The feature that stands out on this target is an arginine at the end of a helix, its positive charge within reach of several acidic side chains on the antibody's light chain. The target is a TldD/PmbA family protein from Hyphomicrobiales, and the sequence used may be only one domain of it. The binder is an antibody Fv, with its heavy chain written HC and its light chain LC. Residues are numbered sequentially along each chain as shown, not by an antibody scheme.

Structures and binding changes alike are computed: they reflect how a structure prediction model judges each variant's interface, and nothing here has been measured.

Target sequence: MDADRIVALVTAAGIELTDRRRSAKGDGWSLSFSNGTTVEVGDDGSARIAGKGARAVATLLDLPAASRGT

Starting binder sequence: VH: EVQLVESGGGVVQPGGSLRLSCAASGFTLSDYSMHWVRQAPGKGLEWVSVIYGITGDIYYADSVKGRFSISRDDSKNSLYLQMNSLRTEDTALYYCAKKLGSVTRGEIEPKSGLGVWGQGTTVTVSS VL: QSVLTQPPSASGTPGQRVTISCSGSSSNIGDDLVNWYQQLPGTAPKLLIYSNNKRPSGVPDRFSGSKSGTSASLAISGLQSEDEADYYCAAVDDNEELVFGGGTKLTVL

The predicted pose of the binder on its target:
Amino acid sequence: MDADRIVALVTAAGIELTDRRRSAKGDGWSLSFSNGTTVEVGDDGSARIAGKGARAVATLLDLPAASRGT
Amino acid sequence: EVQLVESGGGVVQPGGSLRLSCAASGFTLSDYSMHWVRQAPGKGLEWVSVIYGITGDIYYADSVKGRFSISRDDSKNSLYLQMNSLRTEDTALYYCAKKLGSVTRGEIEPKSGLGVWGQGTTVTVSS
Amino acid sequence: QSVLTQPPSASGTPGQRVTISCSGSSSNIGDDLVNWYQQLPGTAPKLLIYSNNKRPSGVPDRFSGSKSGTSASLAISGLQSEDEADYYCAAVDDNEELVFGGGTKLTVL
């Protein structure tokens, strides 16, 4: 799963992207959304979902909200 | 056409075991989150378990945790529920259900909910 | 006793608008997308509304859903006799459990 696909899926549900930046380590992207959700997506396809509204975003991505990048 | 067909239900004594099967056709089962949902006679719907299509993560309702095991066999395009240490309160019609849409190649529109259900298979636990 | 609370019954006459409520908490409806299911007597449930207010293909536009805070509502306008069924709301909670409401039996008078 990559950042462009995550943005497309979440924004199609009416939740706006508010920030996209390269991660501090340079190994992925940090995405922030209008409902208070943050998604950390690695270049390896791993994803971590946190913040308010994380459950709804996890549902839209077909992931458990407790899912951690492993 | 997309179909789910459950089988393997029957009558067992308390403490017994059953294995339910759900044969999928018209789609690749491992691309989607798959659920078991049960309904006791005259009662409402109760979720039992999920296996996520993308991650393979598995979760159970507290009422079945440690007794039931969900699995899938990609070569047979089938979902299973192994039920051990059965109790009378496990008596129900058991449905398998497919989540509507997924984050797979070619699908961009996100969706939620259980969009495809089988007809159910009946499990009766009595002495 | 269901974590998502629905009225046990509702009724209306053909052509009327009926609403069915679903009351939850911040740990389920407040944080997740709400789905609604219709179950006709003797049949499997059918997905009626997903993602709070979206209709699957084949569901008429007289069915609509909404969510506000920790509550959700299903509305049926232009009520028809074939709408007589059980209706369930659902959401995933903070424990990764899918939670159903207790169900509402809709009678068309």

That arginine is target R55. In the starting model, LC E96 forms a salt bridge with it, and LC D32 and LC V92 lie against it. A short way along the chain is target D62, the acidic counterpart, which pairs with HC K99 and hydrogen-bonds with HC S33. Beyond it, target L63 and P64 form a nonpolar patch under HC Y52, I54 and Y59. On the other side, target L9, A12, L60 and L61 make a greasy helical surface that meets HC V103 and P110. Each variant below is compared with the parent sequence, meaning the best design up to that point.

## HC Y52→I

HC Y52 lies across target D62, L63 and P64, and this mutation replaces its aromatic ring with a branched aliphatic chain. I'd call Y52→I a predicted loser for binding the target, so the parent sequence stays as it was. The model finds no reliable placement for I52, so its contacts can't be read. The likely reason is the missing ring, which gave tyrosine a broad face to lay over the patch.

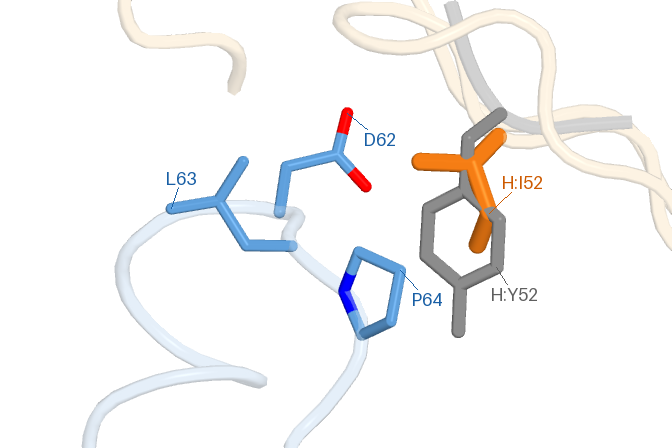
Close-up of HC Y52→I with target D62, L63 and P64; the old side chain is gray, the new one orange and the target's residues blue. Each close-up shows one of several predicted models, with close polar atoms joined by dashes; the description keeps to bonds found in a majority of the models.

## HC I108→V

HC I108 only grazes target L9. The mutation trims it by one carbon. Adding I108→V to the binder should make predicted binding no different, and the parent sequence is kept. V108 makes similarly light contact with target A8, L9 and A12. Both side chains are nonpolar and close in size, which probably explains why so little changes.

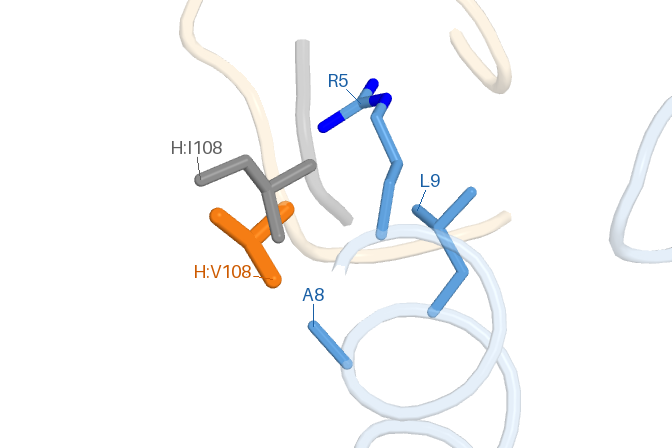
Close-up of HC I108→V with target R5, A8 and L9.

## HC T104→Q

HC T104 sits at the edge of the interface, in slight contact with target R5. Put simply, T104→Q is expected to make this binder stick to the target just as before, and the parent sequence carries on unchanged. Q104 also meets R5 only in passing, while HC P110 loses its contact with target L9. Swapping one uncharged polar residue for another likely offers R5 nothing new.

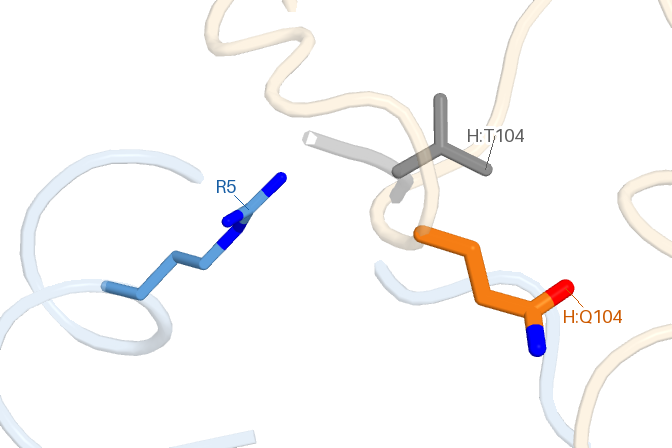
Close-up of HC T104→Q with target R5.

## HC S33→P

HC S33 hydrogen-bonds with target D62, and proline has no side-chain hydroxyl to do the same. I'd call S33→P neutral for binding the target, as far as the prediction goes, and the parent sequence remains in place. P33 rests against D62 instead. Elsewhere, the HC S102 side chain gains a hydrogen bond to the backbone of target L60, and HC I108 settles on target A8 and L9. Against that, HC V103 loses target M1 and L61, and HC P110 loses L9. These gains and losses may roughly cancel.

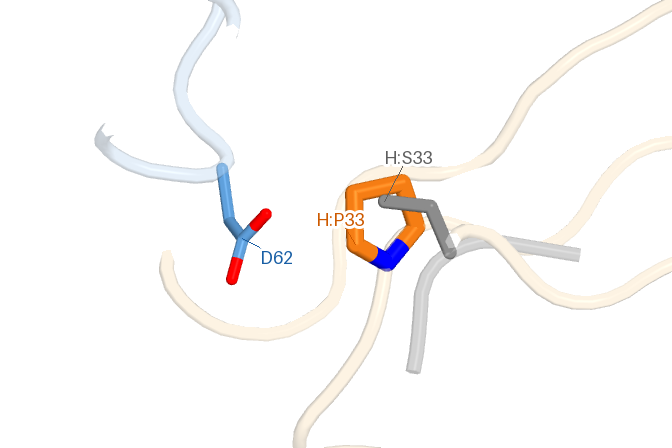
Close-up of HC S33→P with target D62.

## HC P110→F

HC P110 is a compact nonpolar residue nestled against target L9, A12 and L60. Adding P110→F to the binder should make predicted binding weaker, so the parent sequence is retained. No dependable position emerges for F110. Phenylalanine is nonpolar too, so the likelier problem is size: the large ring may not fit where proline did.

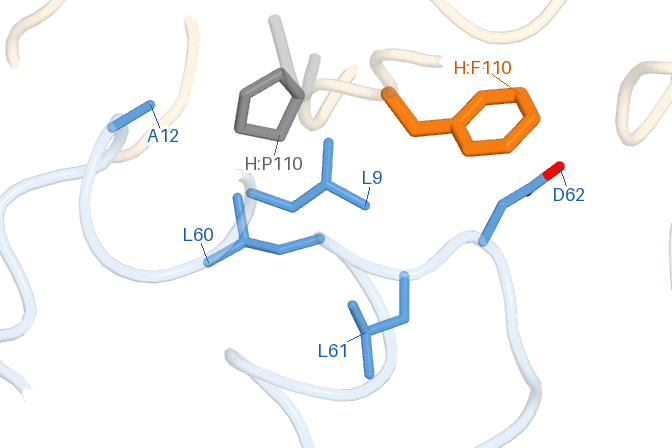
Close-up of HC P110→F with target L9, A12, L60, L61 and D62.

## HC Y52→K

This variant returns to HC Y52 and its contacts with target D62, L63 and P64, now with a long, positively charged side chain. Put simply, Y52→K is predicted to make this binder stick to the target less tightly, and the parent sequence doesn't change. The model can't place K52 with confidence. Lysine's charge could in principle suit D62, but it has no ring to cover L63 and P64, and that is probably the larger loss.

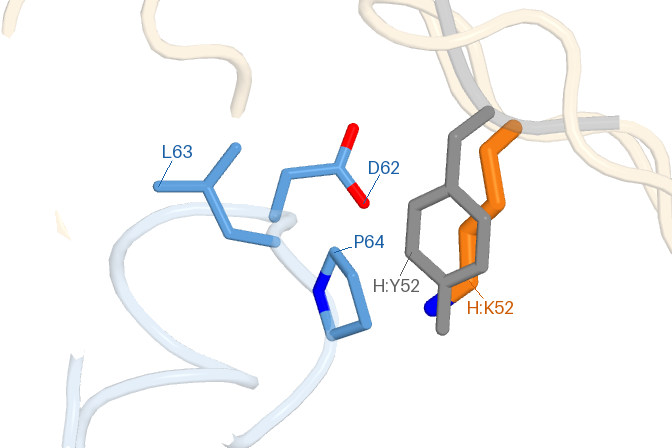
Close-up of HC Y52→K with target D62, L63 and P64.

## LC V92→I

LC V92 lies against target R55, and the mutation adds one carbon to it. I'd call V92→I a predicted winner for binding the target, and it is carried forward into the parent sequence. I92 keeps the contact with R55. The model also drops two polar contacts, the salt bridge from HC K99 to target D62 and the hydrogen bond from the LC D93 backbone to R55, which don't explain a gain. The likeliest source is the extra nonpolar surface isoleucine offers to the long arginine side chain.

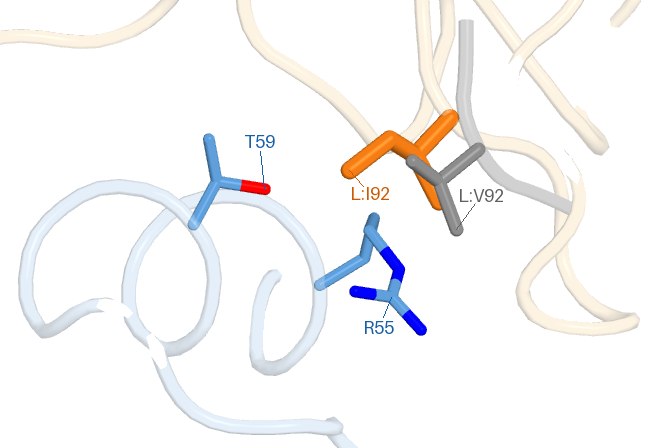
Close-up of LC V92→I with target R55 and T59.

## HC Y59→V

HC Y59 rests on target P64, next to the patch covered by HC Y52. Adding Y59→V to the binder should make predicted binding weaker, so the parent sequence, with LC I92, stands. V59 has no lasting contact with the target. The HC K99 salt bridge to target D62 returns, as does the LC D93 backbone hydrogen bond to target R55, yet neither makes up the difference. Valine is smaller and has no ring, so it probably can't reach P64 as tyrosine does.

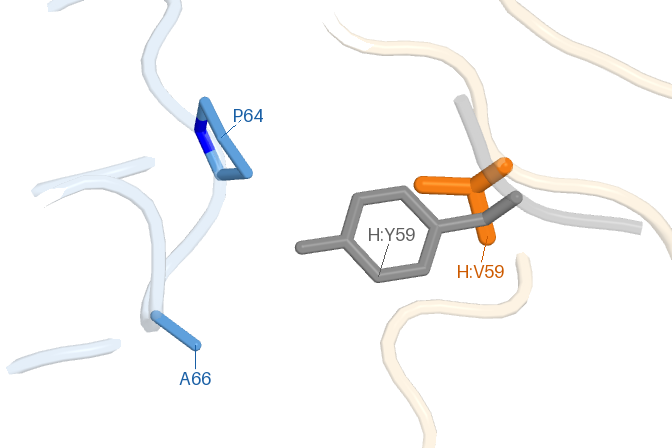
Close-up of HC Y59→V with target P64 and A66.

## LC I92→E

LC I92 sits against target R55, and the mutation puts a negative charge beside that positive one. Put simply, I92→E is predicted to make this binder stick to the target less tightly, so I92 stays in the parent sequence. E92 makes only glancing contact with R55 and T59 and forms no salt bridge of its own, although nearby LC D94 gains one with R55. The likely cost is the nonpolar contact that isoleucine supplied.

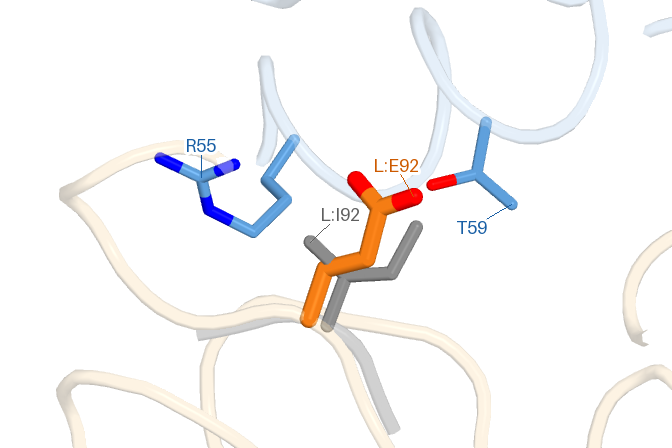
Close-up of LC I92→E with target R55 and T59.

## HC Y52→V

Here HC Y52, still spread over target D62, L63 and P64, becomes a small aliphatic residue. I'd call Y52→V a predicted loser for binding the target, and the parent sequence keeps its tyrosine. V52 has no trustworthy placement in the model. As with isoleucine and lysine, the aromatic ring is gone, which is the simplest shared explanation.

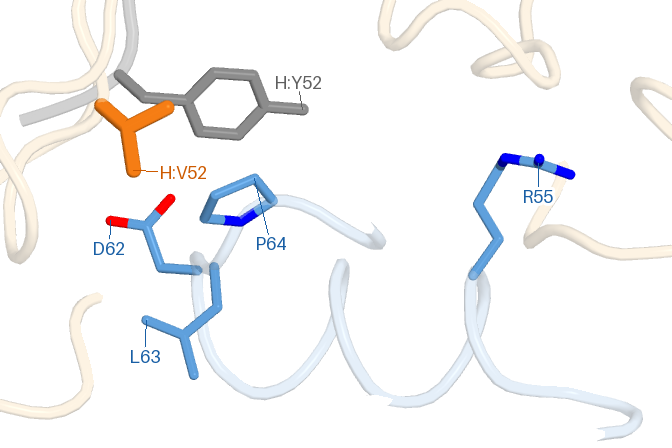
Close-up of HC Y52→V with target R55, D62, L63 and P64.

## HC S33→Y

HC S33 now hydrogen-bonds with target D62 through both its backbone and its side chain. Adding S33→Y to the binder should make predicted binding far weaker, so the parent sequence keeps S33. The model gives no firm position for Y33. Tyrosine also carries a hydroxyl, so polarity alone doesn't account for the drop; its bulk probably does, since small proline was tolerated here.

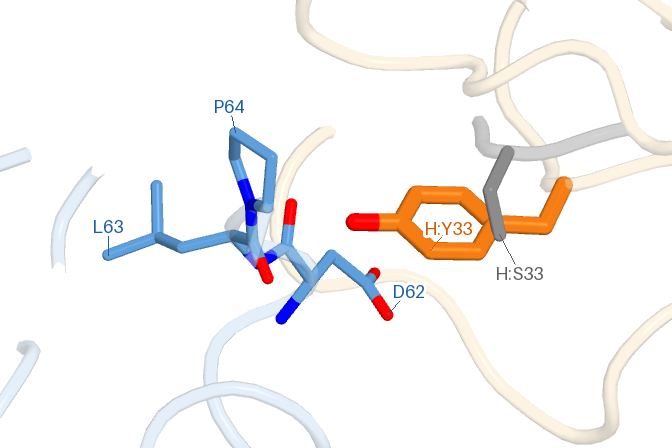
Close-up of HC S33→Y with target D62, L63 and P64.

## HC S112→A

HC S112 lightly brushes target T59, and the mutation removes its hydroxyl. Put simply, S112→A is predicted to make this binder stick to the target less tightly, and the parent sequence holds. A112 brushes T59 in much the same way, and HC K99 even regains its salt bridge with target D62. The contacts don't explain the loss.

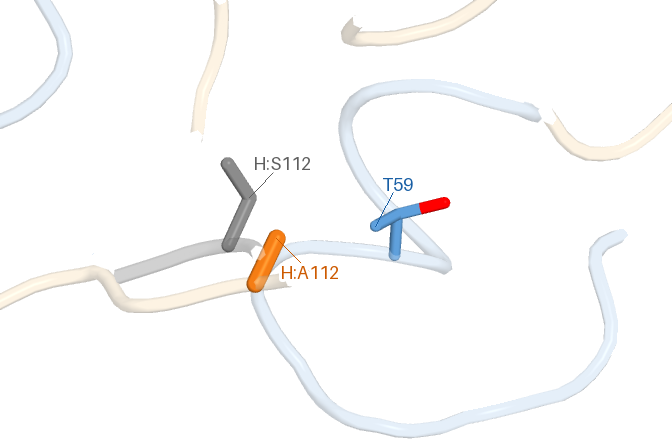
Close-up of HC S112→A with target T59.

## HC G101→Y

HC G101 has no side chain and scarcely meets target D62, so this mutation adds a large aromatic group. I'd call G101→Y neutral for binding the target, again as a prediction, and the parent sequence is unaltered. Y101 reaches target L9, and the salt bridge between HC K99 and D62 comes back. In exchange, the HC S33 backbone loses its hydrogen bond to D62, and K99 loses its contact with target T59. The new contact with L9 may simply be offset by these losses.

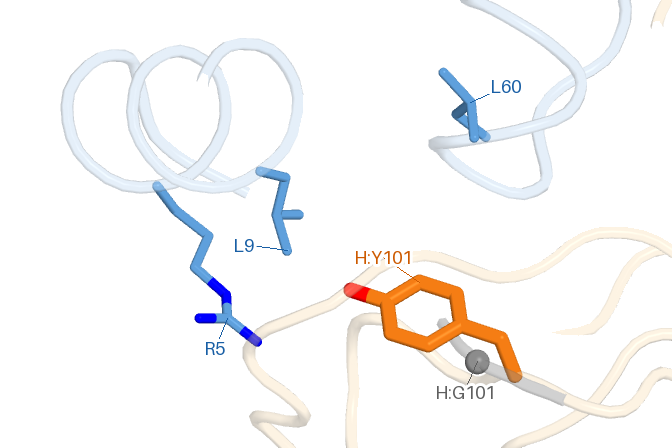
Close-up of HC G101→Y with target R5, L9 and L60.

## HC S112→T

Position 112 comes up again, with HC S112 still just brushing target T59. Threonine keeps the hydroxyl and adds a methyl group. Adding S112→T to the binder should make predicted binding tighter, and the mutation joins LC I92 in the parent sequence. T112 now sits firmly against target T59 and L60. HC K99 regains its salt bridge with target D62, and the backbones of HC S102 and G106 hydrogen-bond to target R5, while HC P110 loses target L9. The added methyl probably helps by filling space against T59 and L60.

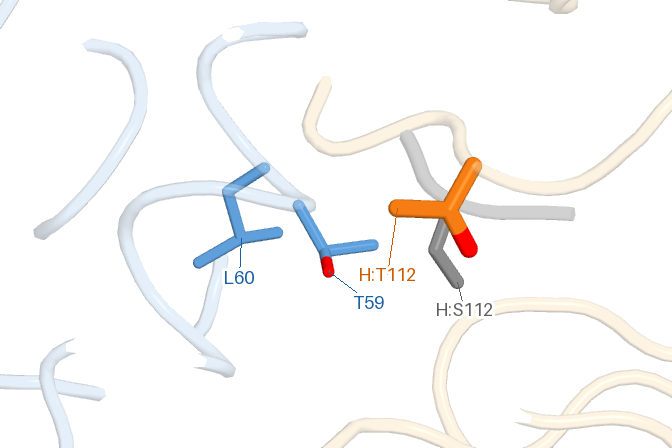
Close-up of HC S112→T with target T59 and L60.

## LC I92→E, with HC T112 in place

The same light-chain mutation is now made in a parent sequence that carries HC T112. LC I92 again lies against target R55. Put simply, I92→E is predicted to make this binder stick to the target much less tightly, so the parent sequence keeps isoleucine. E92 once more only skims R55 and T59, while LC D94 forms a salt bridge with R55. Backbone hydrogen bonds from HC S33 to target D62, and from HC S102 and R105 to target R5, disappear. Losing nonpolar contact with R55 remains the likeliest reason.

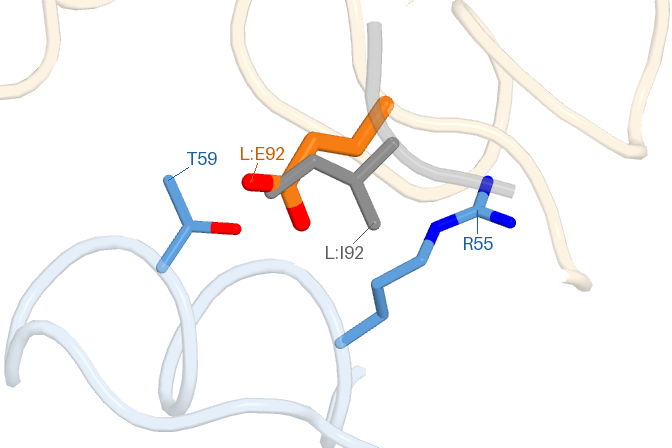
Close-up of LC I92→E, made with HC T112 in place, with target R55 and T59.

## LC D32→E

LC D32 lies against target R55 and T59 and hydrogen-bonds with T59. Glutamate keeps the charge but is one carbon longer. I'd call D32→E a predicted loser for binding the target, and the parent sequence keeps aspartate. E32 retains all of those contacts, yet LC D31 and I92 both lose their hold on R55. The extra length may crowd these neighbors.

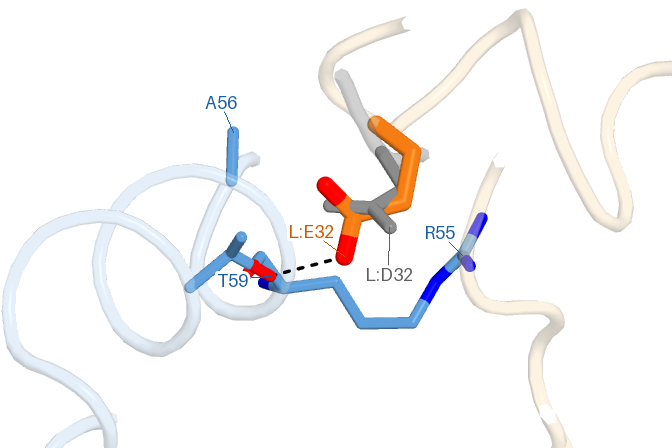
Close-up of LC D32→E with target R55, A56 and T59.

## HC K99→R

HC K99 lies against target D62 and forms a salt bridge with it. Arginine keeps the positive charge on a larger, differently shaped group. Adding K99→R to the binder should make predicted binding tighter, and R99 enters the parent sequence alongside LC I92 and HC T112. R99 keeps the salt bridge, and its side chain adds hydrogen bonds to the backbone of target T59 and L60. HC P110 regains target L9, though the backbone hydrogen bonds from HC S102, R105 and G106 to target R5 are lost. Arginine can form more hydrogen bonds than lysine, which probably accounts for the gain.

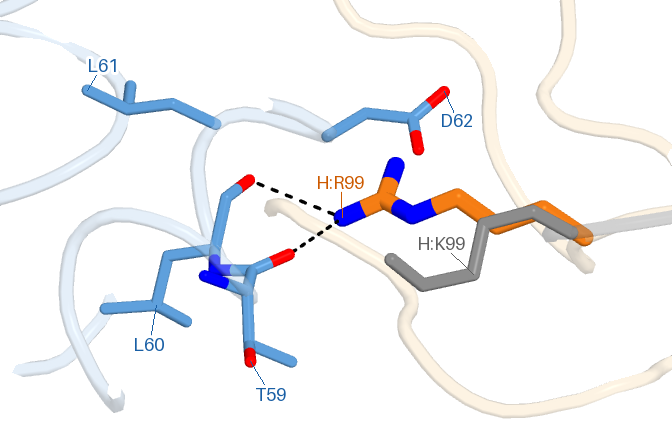
Close-up of HC K99→R with target T59, L60, L61 and D62.

## The final design

The best design overall carries three mutations: LC V92→I, HC S112→T and HC K99→R. Its predicted binding is far tighter than that of the starting binder.

Final binder sequence: VH: EVQLVESGGGVVQPGGSLRLSCAASGFTLSDYSMHWVRQAPGKGLEWVSVIYGITGDIYYADSVKGRFSISRDDSKNSLYLQMNSLRTEDTALYYCAKRLGSVTRGEIEPKTGLGVWGQGTTVTVSS VL: QSVLTQPPSASGTPGQRVTISCSGSSSNIGDDLVNWYQQLPGTAPKLLIYSNNKRPSGVPDRFSGSKSGTSASLAISGLQSEDEADYYCAAIDDNEELVFGGGTKLTVL

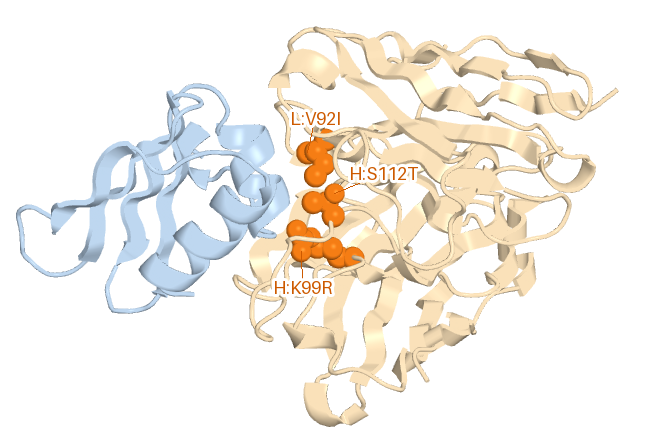
The whole final complex, with the target pale blue, the binder pale orange and the side chains that differ from the start shown as orange spheres.

## What this target wants from a binder

The predictions favor an aromatic residue at HC 52, over target L63 and P64: isoleucine, valine and lysine all fall short there. HC Y59 also looks worth keeping over P64, though only valine was tried in its place.

Around target D62, they favor a positive charge at HC 99, with arginine ahead of lysine, and a small residue at HC 33, where serine and proline do equally well and tyrosine is much worse.

Around target R55, the lesson is less obvious. Acidic residues already surround this arginine, and LC 92 does better with a nonpolar side chain, isoleucine over valine, than with another acid. Glutamate loses there in both parent sequences. At LC 32, aspartate is preferred to the longer glutamate, even though both carry the same charge.

Along the helix, HC 112 favors threonine over serine, and serine over alanine, although the contacts explain only the first step. HC 110 favors compact proline over bulky phenylalanine, on the evidence of one substitution. HC 101, 104 and 108 tolerated the single change tried at each, so they look like poor places to seek large gains.

In short, the predictions favor covering L63 and P64 with aromatic rings, answering D62 with arginine, and giving R55 a nonpolar neighbor as well as acidic ones. They advise against bulk at HC 33 and HC 110, and against assuming that one more opposite charge will always help.